Target, a DUF4286 family protein: MEVKESTANEMLYNVTVSIEPSLEPDWLLWMQTIHIPEVLKTQCFSRCVLSKVNGNEPNECTYSILYWAKDQVALNHYFNTYAEELQQQHKLRYDGNFVAFRTTMDLINTILA

Starting minibinder: GRATPDIHLPNDRARITEEEFEELAERVAEAAENGADFVNISIGGTRIEVEPSARILRRWAERYGTSPAAAFLRLAPGAFALFLFAASLRRRR

Modelled complex:
């Protein structure tokens, strides 16, 4: 059984955020209950995985937010239509307290055990 | 910020050197101090957009007893995309 015909062209969009440790509980709650749901409501992405990065520094609070887009068209639509507003939403709340890194990747394969 | 600085390194090398990575970090920290909201980094065909903060970089620099650029480098190995650019901080044999 295969996923929709667009699986071969899937794109990944990763956002890595390092957040000030004192804000981590608030940021984590807001991300999970407000921001990530708002991103998914754009319908440009089908899935999101939020992971805490295990770092080498004490008190480092770094997270990966990984989104799946059906193809490059959906990903371009997100960046052209929604990204600025959603990035501003995050910035207005946490300005001065985070660094973010954003990149996209071609999904080559998902290999299951 | 008003302008989005682009940092572009040539795409004809398999990996960036430690010195190039440090220079990259210095340029990101400088762009943040100059008020840039975003910095685009391109190495070869790989693109990363950084949303820096001068305030957080200075705070981390004070916390770790270092410069804002060095503080940025401490977080870069945790950033999934930046590992791809560094390939490794080890020298290749």

All structures and shifts in binding described here were predicted by computation, and none was confirmed by measurement.

The first round's changes, E30R and F83H, were predicted to hurt binding. Binder position 30, in helix 1, made no lasting contact either way. In helix 3, His83 gained a hydrogen bond to target Asn14 and packed against Thr103, where Phe83 had held nothing. These contacts did not explain the loss, and the starting design was kept.

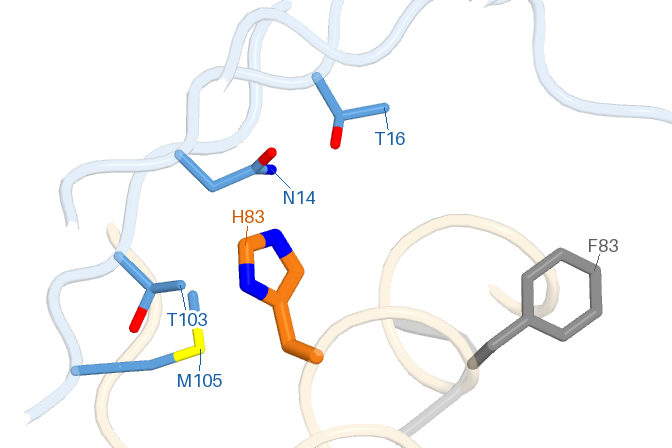
F83H near target Asn14, Thr16, Thr103 and Met105, with the old binder laid onto the new pose, the old side chain gray, the new one orange and target residues blue. Each close-up shows one of several predicted models, with close polar atoms joined by dashes; the text follows the consensus of the predictions, so the two can differ.

With G45P and W60R introduced, predicted affinity held about steady. Binder loop position 45 stayed clear of the target. In helix 2, Trp60 had only grazed target Glu20, whereas Arg60 formed a salt bridge with it and hydrogen-bonded to the target's Asn59 backbone. Binder Arg59 lost its hydrogen bond to target Asn97, perhaps offsetting the gain. Neither change was kept.

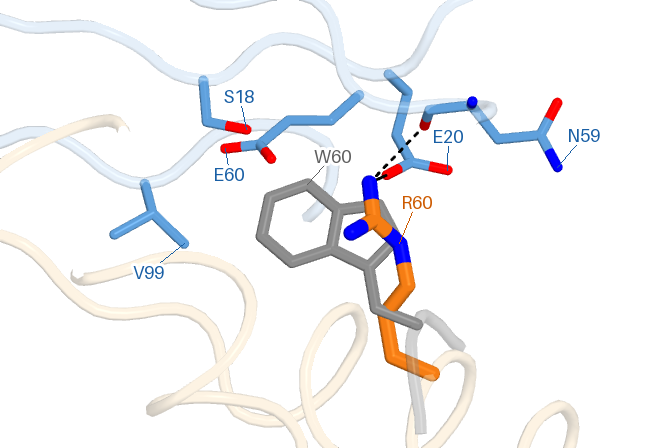
W60R with target Ser18, Glu20, Asn59, Glu60 and Val99.

In the predictions, E51N, R59M, R63H and R74N appeared to compromise binding severely. No reliable bound arrangement emerged. Binder Glu51 had formed salt bridges with target Lys91 and Arg102, and binder Arg59 and Arg63 with target Glu20, so removing these charge pairs together was a likely cause.

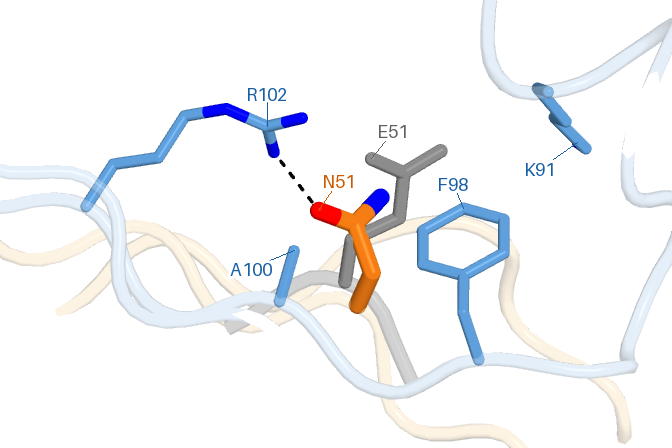
E51N with target Lys91, Phe98, Ala100 and Arg102.

The R47N, S53A, R59N and W60Q changes were predicted to hurt binding badly. Binder Asn47 kept the backbone hydrogen bond to target Thr103, and Ala53 still lay against target Gly96. The shorter side chains at binder positions 59 and 60 gave up their contacts with target Glu20 and Asn97, which pointed to helix 2 as the source of the loss.

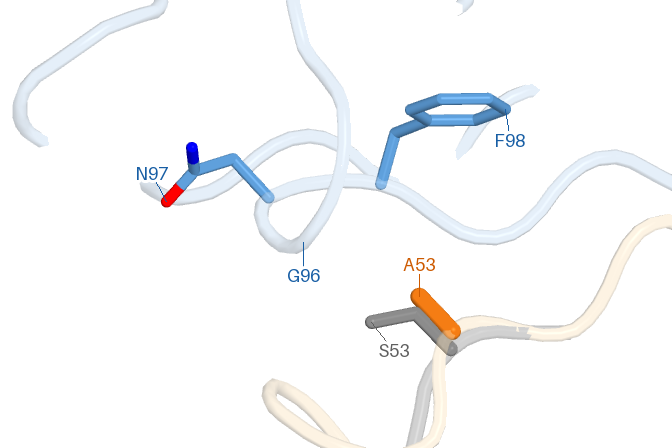
S53A with target Gly96, Asn97 and Phe98.

With E49P and L82I, computed affinity fell sharply, and the binder could not be placed with confidence. Binder Leu82 had made no lasting contact, but Glu49, in strand 3, had held target Arg102 through both backbone pairing and a salt bridge. Proline has neither an amide hydrogen nor a charge, making it the likelier culprit.

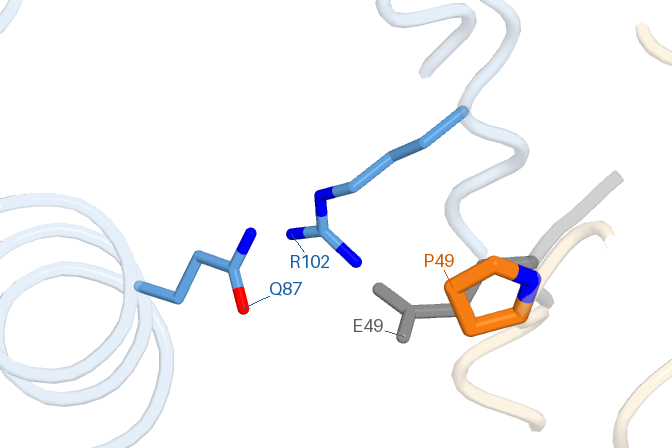
E49P with target Gln87 and Arg102.

As modelled, R47L, V50W, P52Y and Y64F appeared to weaken binding greatly, again leaving no dependable complex. Binder Val50 had rested on target Phe101, and Pro52 had brushed target Phe98 and Val99. Large aromatic rings here may have kept the paired strands apart.

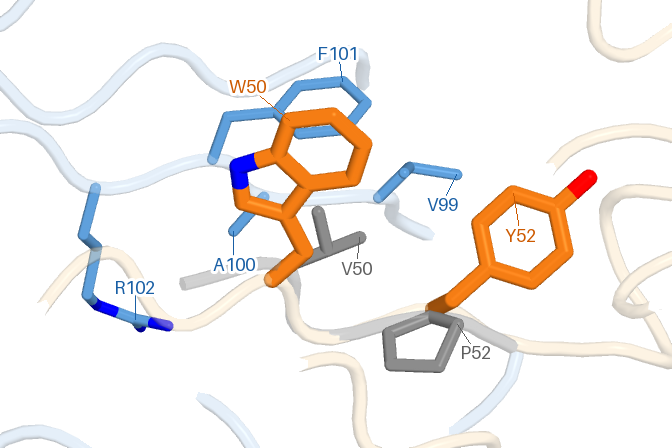
V50W and P52Y with target Val99, Ala100, Phe101 and Arg102.

The P52V and Y64W changes were predicted to help binding. Binder Val52 packed against target Val99, which proline had only brushed, while Trp64 remained marginal beside target Pro58. Binder Trp60 gained a hydrogen bond to target Glu20, though Glu51 lost its salt bridge to target Lys91. The compact hydrophobic contact at position 52 was a plausible reason, but neither change was tested alone. This became the best design so far.

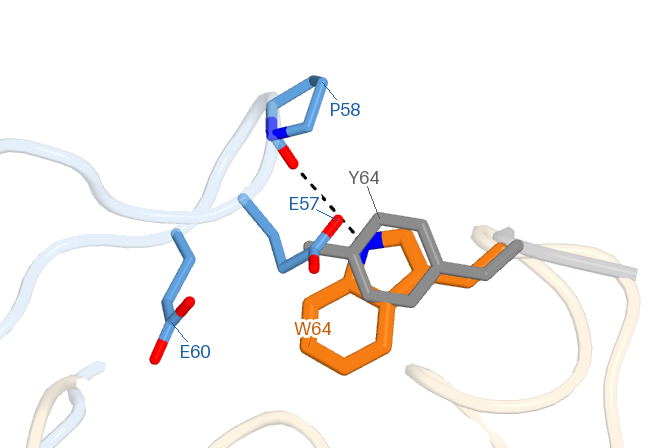
Y64W with target Glu57, Pro58 and Glu60.

With E49D, V50A, R59A and R63Y added to that design, predicted affinity fell steeply. Binder Asp49 kept its backbone pairing with target Arg102 but lost the salt bridge, presumably for lack of reach. Ala50 still touched target Phe101. Binder positions 59 and 63 both released target Glu20, and new packing by Tyr63 against target Pro58 and Asn59 evidently did not compensate.

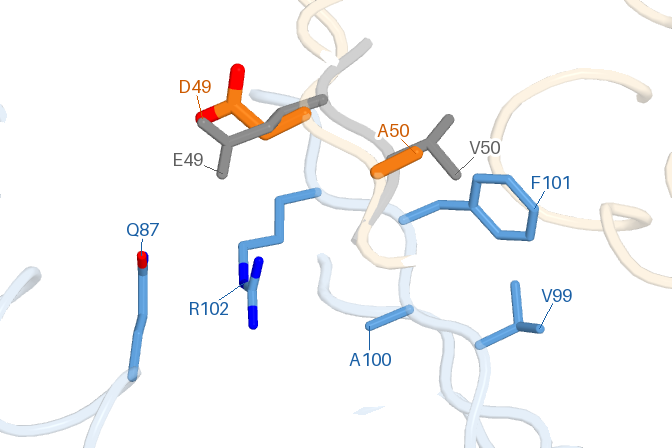
E49D and V50A with target Gln87, Val99, Ala100, Phe101 and Arg102.

By the calculations, W60I and R63N appeared to compromise binding heavily. Binder Trp60 had covered target Ser18 and Val99 and hydrogen-bonded to Glu20, while Ile60 held none of them. Binder Asn63 reduced a salt bridge with that glutamate to a glancing contact. This patch seemed to need long side chains able to donate hydrogen bonds.

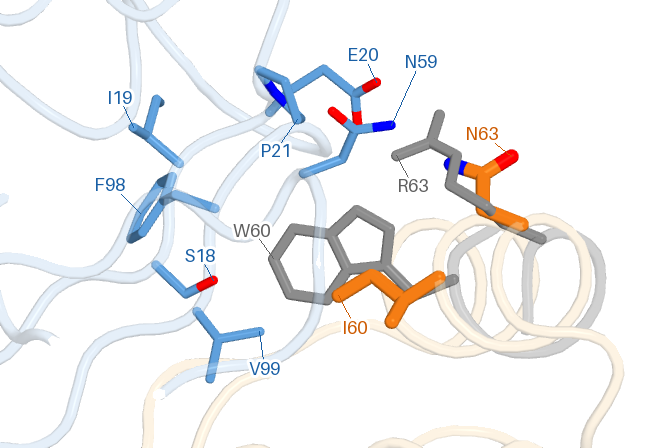
W60I and R63N with target Ser18, Glu20, Pro21, Asn59 and Val99.

The F38Y, W60R, L75I and L82Q changes improved predicted binding. Binder Arg60 formed a salt bridge with target Glu20 and hydrogen-bonded to the side chain and backbone of Ser18. Binder Tyr38, in strand 2, gained a hydrogen bond to target Gln87, and Glu51 regained target Lys91. In helix 3, Ile75 stayed on target Val99 and Phe101 but left Glu60, while binder Gln82 made no lasting contact. W60R had been neutral alongside G45P, so it could not take sole credit. All four changes entered the best design so far.

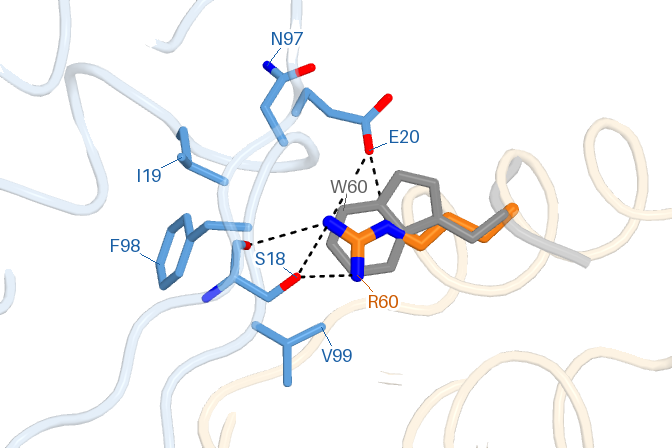
W60R with target Ser18, Ile19, Glu20, Asn97, Phe98 and Val99.

With E49D, E51V, I56Q and F83Y introduced, computed affinity dropped a long way. The strands stayed paired, but binder positions 49 and 51 lost their salt bridges to target Arg102 and Lys91. In helix 2, Gln56 gained a hydrogen bond to target Glu20 and lost packing on Val99, while binder Tyr83 reached target Thr103 and Met105. Backbone pairing seemed insufficient without the accompanying charge pairs.

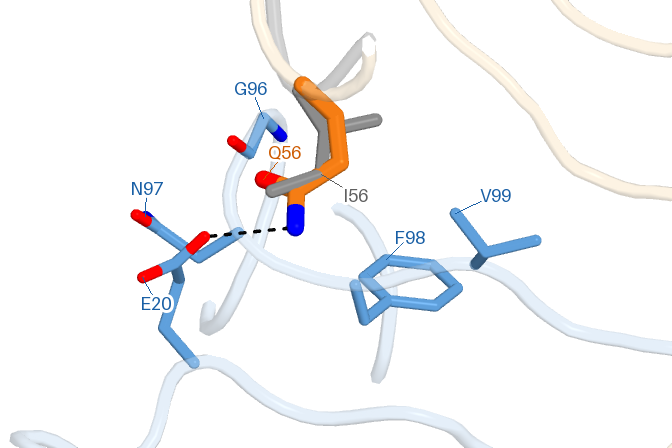
I56Q with target Glu20, Gly96, Asn97, Phe98 and Val99.

In the predictions, R63T and F72H appeared to damage binding severely. Binder Thr63 lost the salt bridge to target Glu20, and His72, in helix 3, lost the packing that phenylalanine had made on target Phe101. Either the missing charge or the more polar ring could have been responsible.

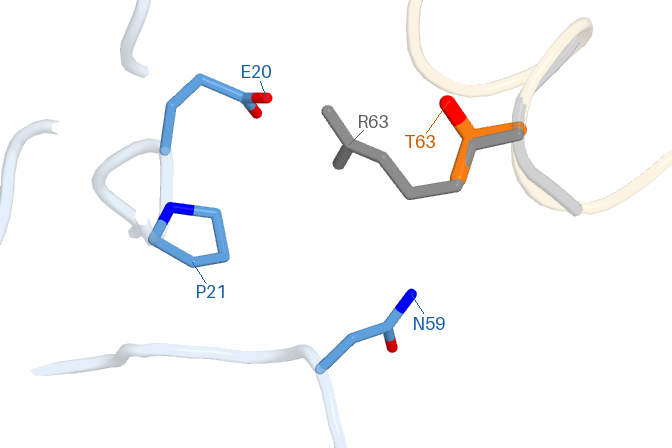
R63T with target Glu20, Pro21 and Asn59.

The R59K and F83H changes were predicted to be roughly neutral for binding. Binder Lys59 kept the hydrogen bonds to target Asn97 and the Gly96 backbone but lost the salt bridge to Glu20. That bridge may have been dispensable with binder Arg60 and Arg63 both engaging the same glutamate. His83 only skimmed target Asn14 and Thr16, and neither change was carried forward.

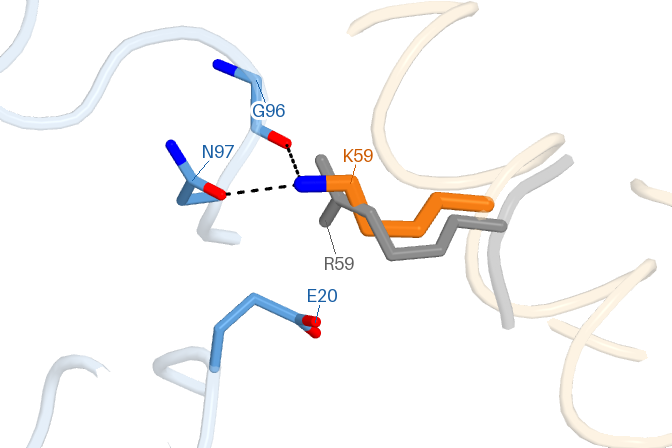
R59K with target Glu20, Gly96 and Asn97.

With V50Y, R55H, R60K and F72Y, predicted affinity fell sharply, and no trustworthy complex was obtained. Binder Val50 and Phe72 had both packed on target Phe101, while Arg55 and Arg60 had hydrogen-bonded to the target's Asp95 backbone and Ser18, respectively. Crowding around Phe101 or loss of those bonds might have explained the result.

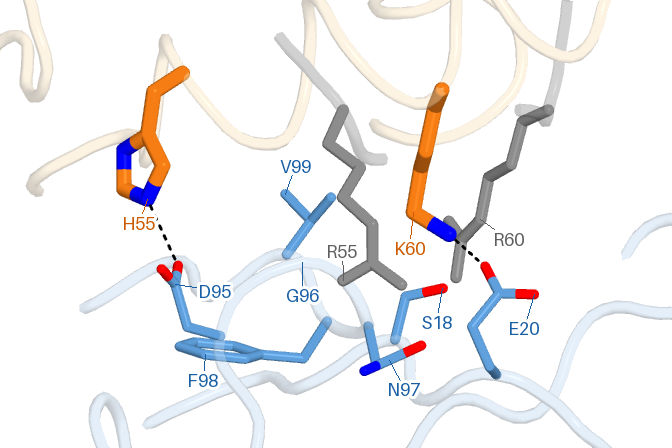
R60K and R55H with target Ser18, Glu20, Asp95, Gly96 and Asn97.

As modelled, E51L, I56Y, R63N and R74K appeared to compromise binding greatly. Binder Leu51 lost the salt bridges to target Lys91 and Arg102, and Asn63 lost target Glu20. Binder Tyr56 hydrogen-bonded to the target backbone at Ser18 and Ile19, possibly displacing binder Arg60, which let go of Ser18. A new salt bridge from binder Lys74 to target Glu57 did not rescue the design.

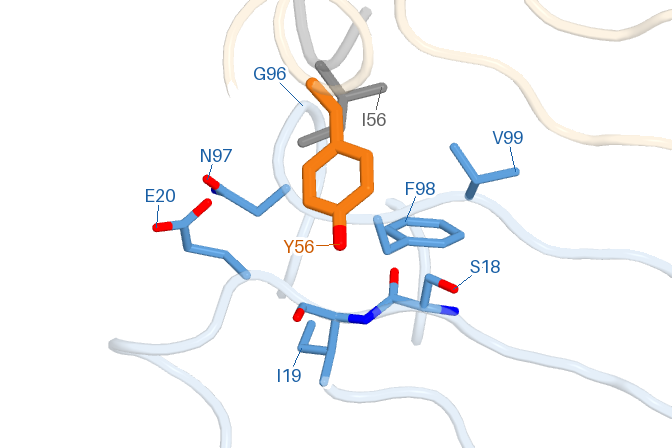
I56Y with target Ser18, Ile19, Glu20, Asn97, Phe98 and Val99.

The V50I, R59I, I75Y and Q82K changes were predicted to hurt binding badly. Binder Ile50 still met target Phe101, and Lys82 stayed out of contact. Binder Ile59, however, lost the polar bonds to target Glu20, Gly96 and Asn97, and Tyr75 left target Val99 and Phe101 for Glu60. These two changes seemed the likelier causes.

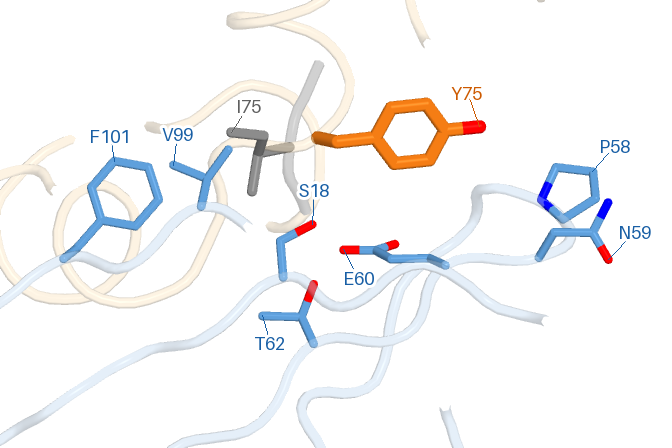
I75Y with target Ser18, Glu60, Thr62, Val99 and Phe101.

With P5A and P77T introduced, predicted affinity rose. Neither binder position, in strand 1 and helix 3 respectively, had a lasting target contact before or after. Elsewhere, binder Ile48 and Glu51 gained packing on target Thr103 and Arg102, while binder Tyr38, Arg47 and Arg55 lost hydrogen bonds. The contacts gave no clear explanation, though removing prolines may have eased strain in the strand or helix. Both changes were kept.

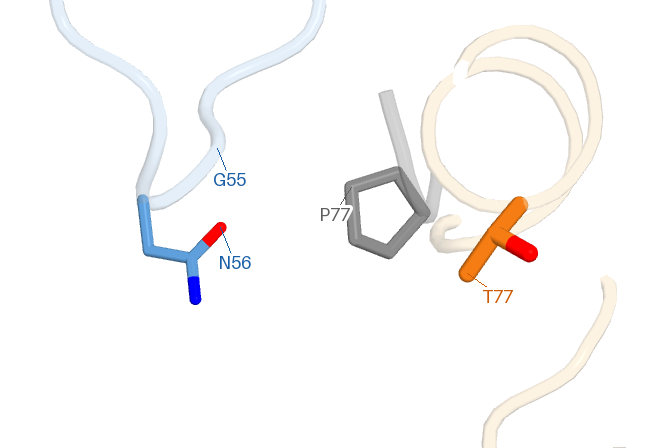
P77T with target Gly55 and Asn56.

By the calculations, E51L and W64R appeared to weaken binding. Binder Leu51 preserved the backbone pairing with target Ala100 and the packing on Phe98 and Arg102, but not the salt bridges to Lys91 and Arg102. Binder Ile56 and Phe80 also lost packing. Arg64, in helix 2, gained a salt bridge to target Glu57, apparently too little to cover these losses, and the changes were dropped.

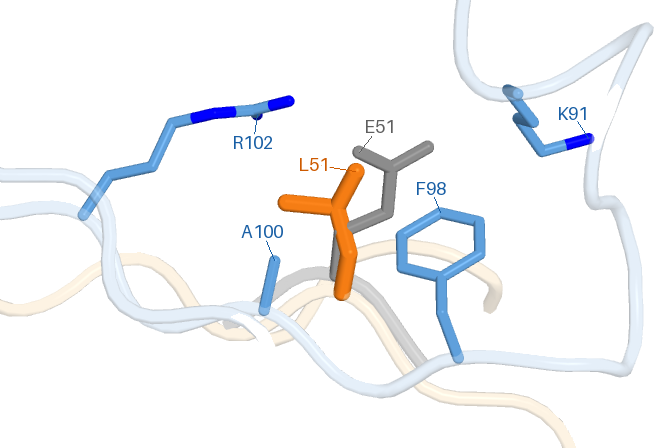
E51L with target Lys91, Phe98, Ala100 and Arg102.

The best design overall carried P5A, F38Y, P52V, W60R, Y64W, L75I, P77T and L82Q. It was predicted to bind far better than the starting design, with a confidently modelled interface.

Final sequence: GRATADIHLPNDRARITEEEFEELAERVAEAAENGADYVNISIGGTRIEVEVSARILRRRAERWGTSPAAAFLRIATGAFAQFLFAASLRRRR

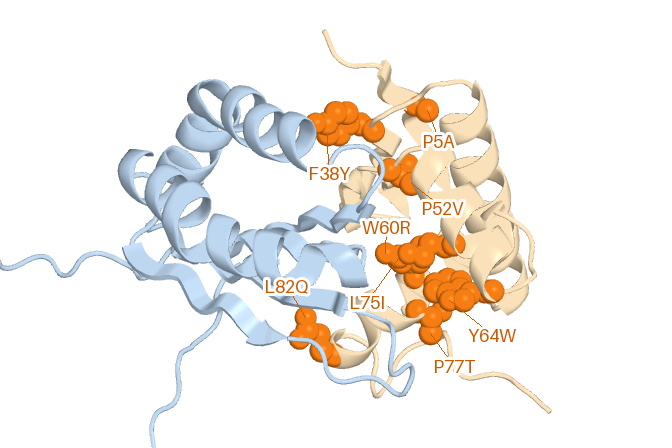
The whole final complex, with the target pale blue, the binder pale orange and the side chains that differ from the start as orange spheres.

The predictions favored a binder strand paired with the target backbone at Ala100 and Arg102, with glutamates at binder positions 49 and 51 to meet target Arg102 and Lys91. Binder Asp37 also paired with that lysine. Around target Val99 and Phe101 they favored a close hydrophobic fit, supplied by binder Val50, Val52, Ile56, Phe72 and Ile75. Target Glu20 was best served by arginines at binder positions 59, 60 and 63, although lysine was tolerated at 59, where it kept the hydrogen bonds to target Gly96 and Asn97. Replacing binder Pro5 and Pro77 together was also favored.

Because changes always came in groups, the cautions for single positions are inferences. The predictions argued against shortening or neutralizing binder Glu49 and Glu51, replacing Arg63, or putting short or aliphatic side chains at 59 and 60. They also disfavored proline at 49 and large aromatic rings at 50, 52, 56 or 75. New contacts from binder position 83, or new salt bridges to target Glu57, never made up for weakening the central charge pairs and hydrophobic packing.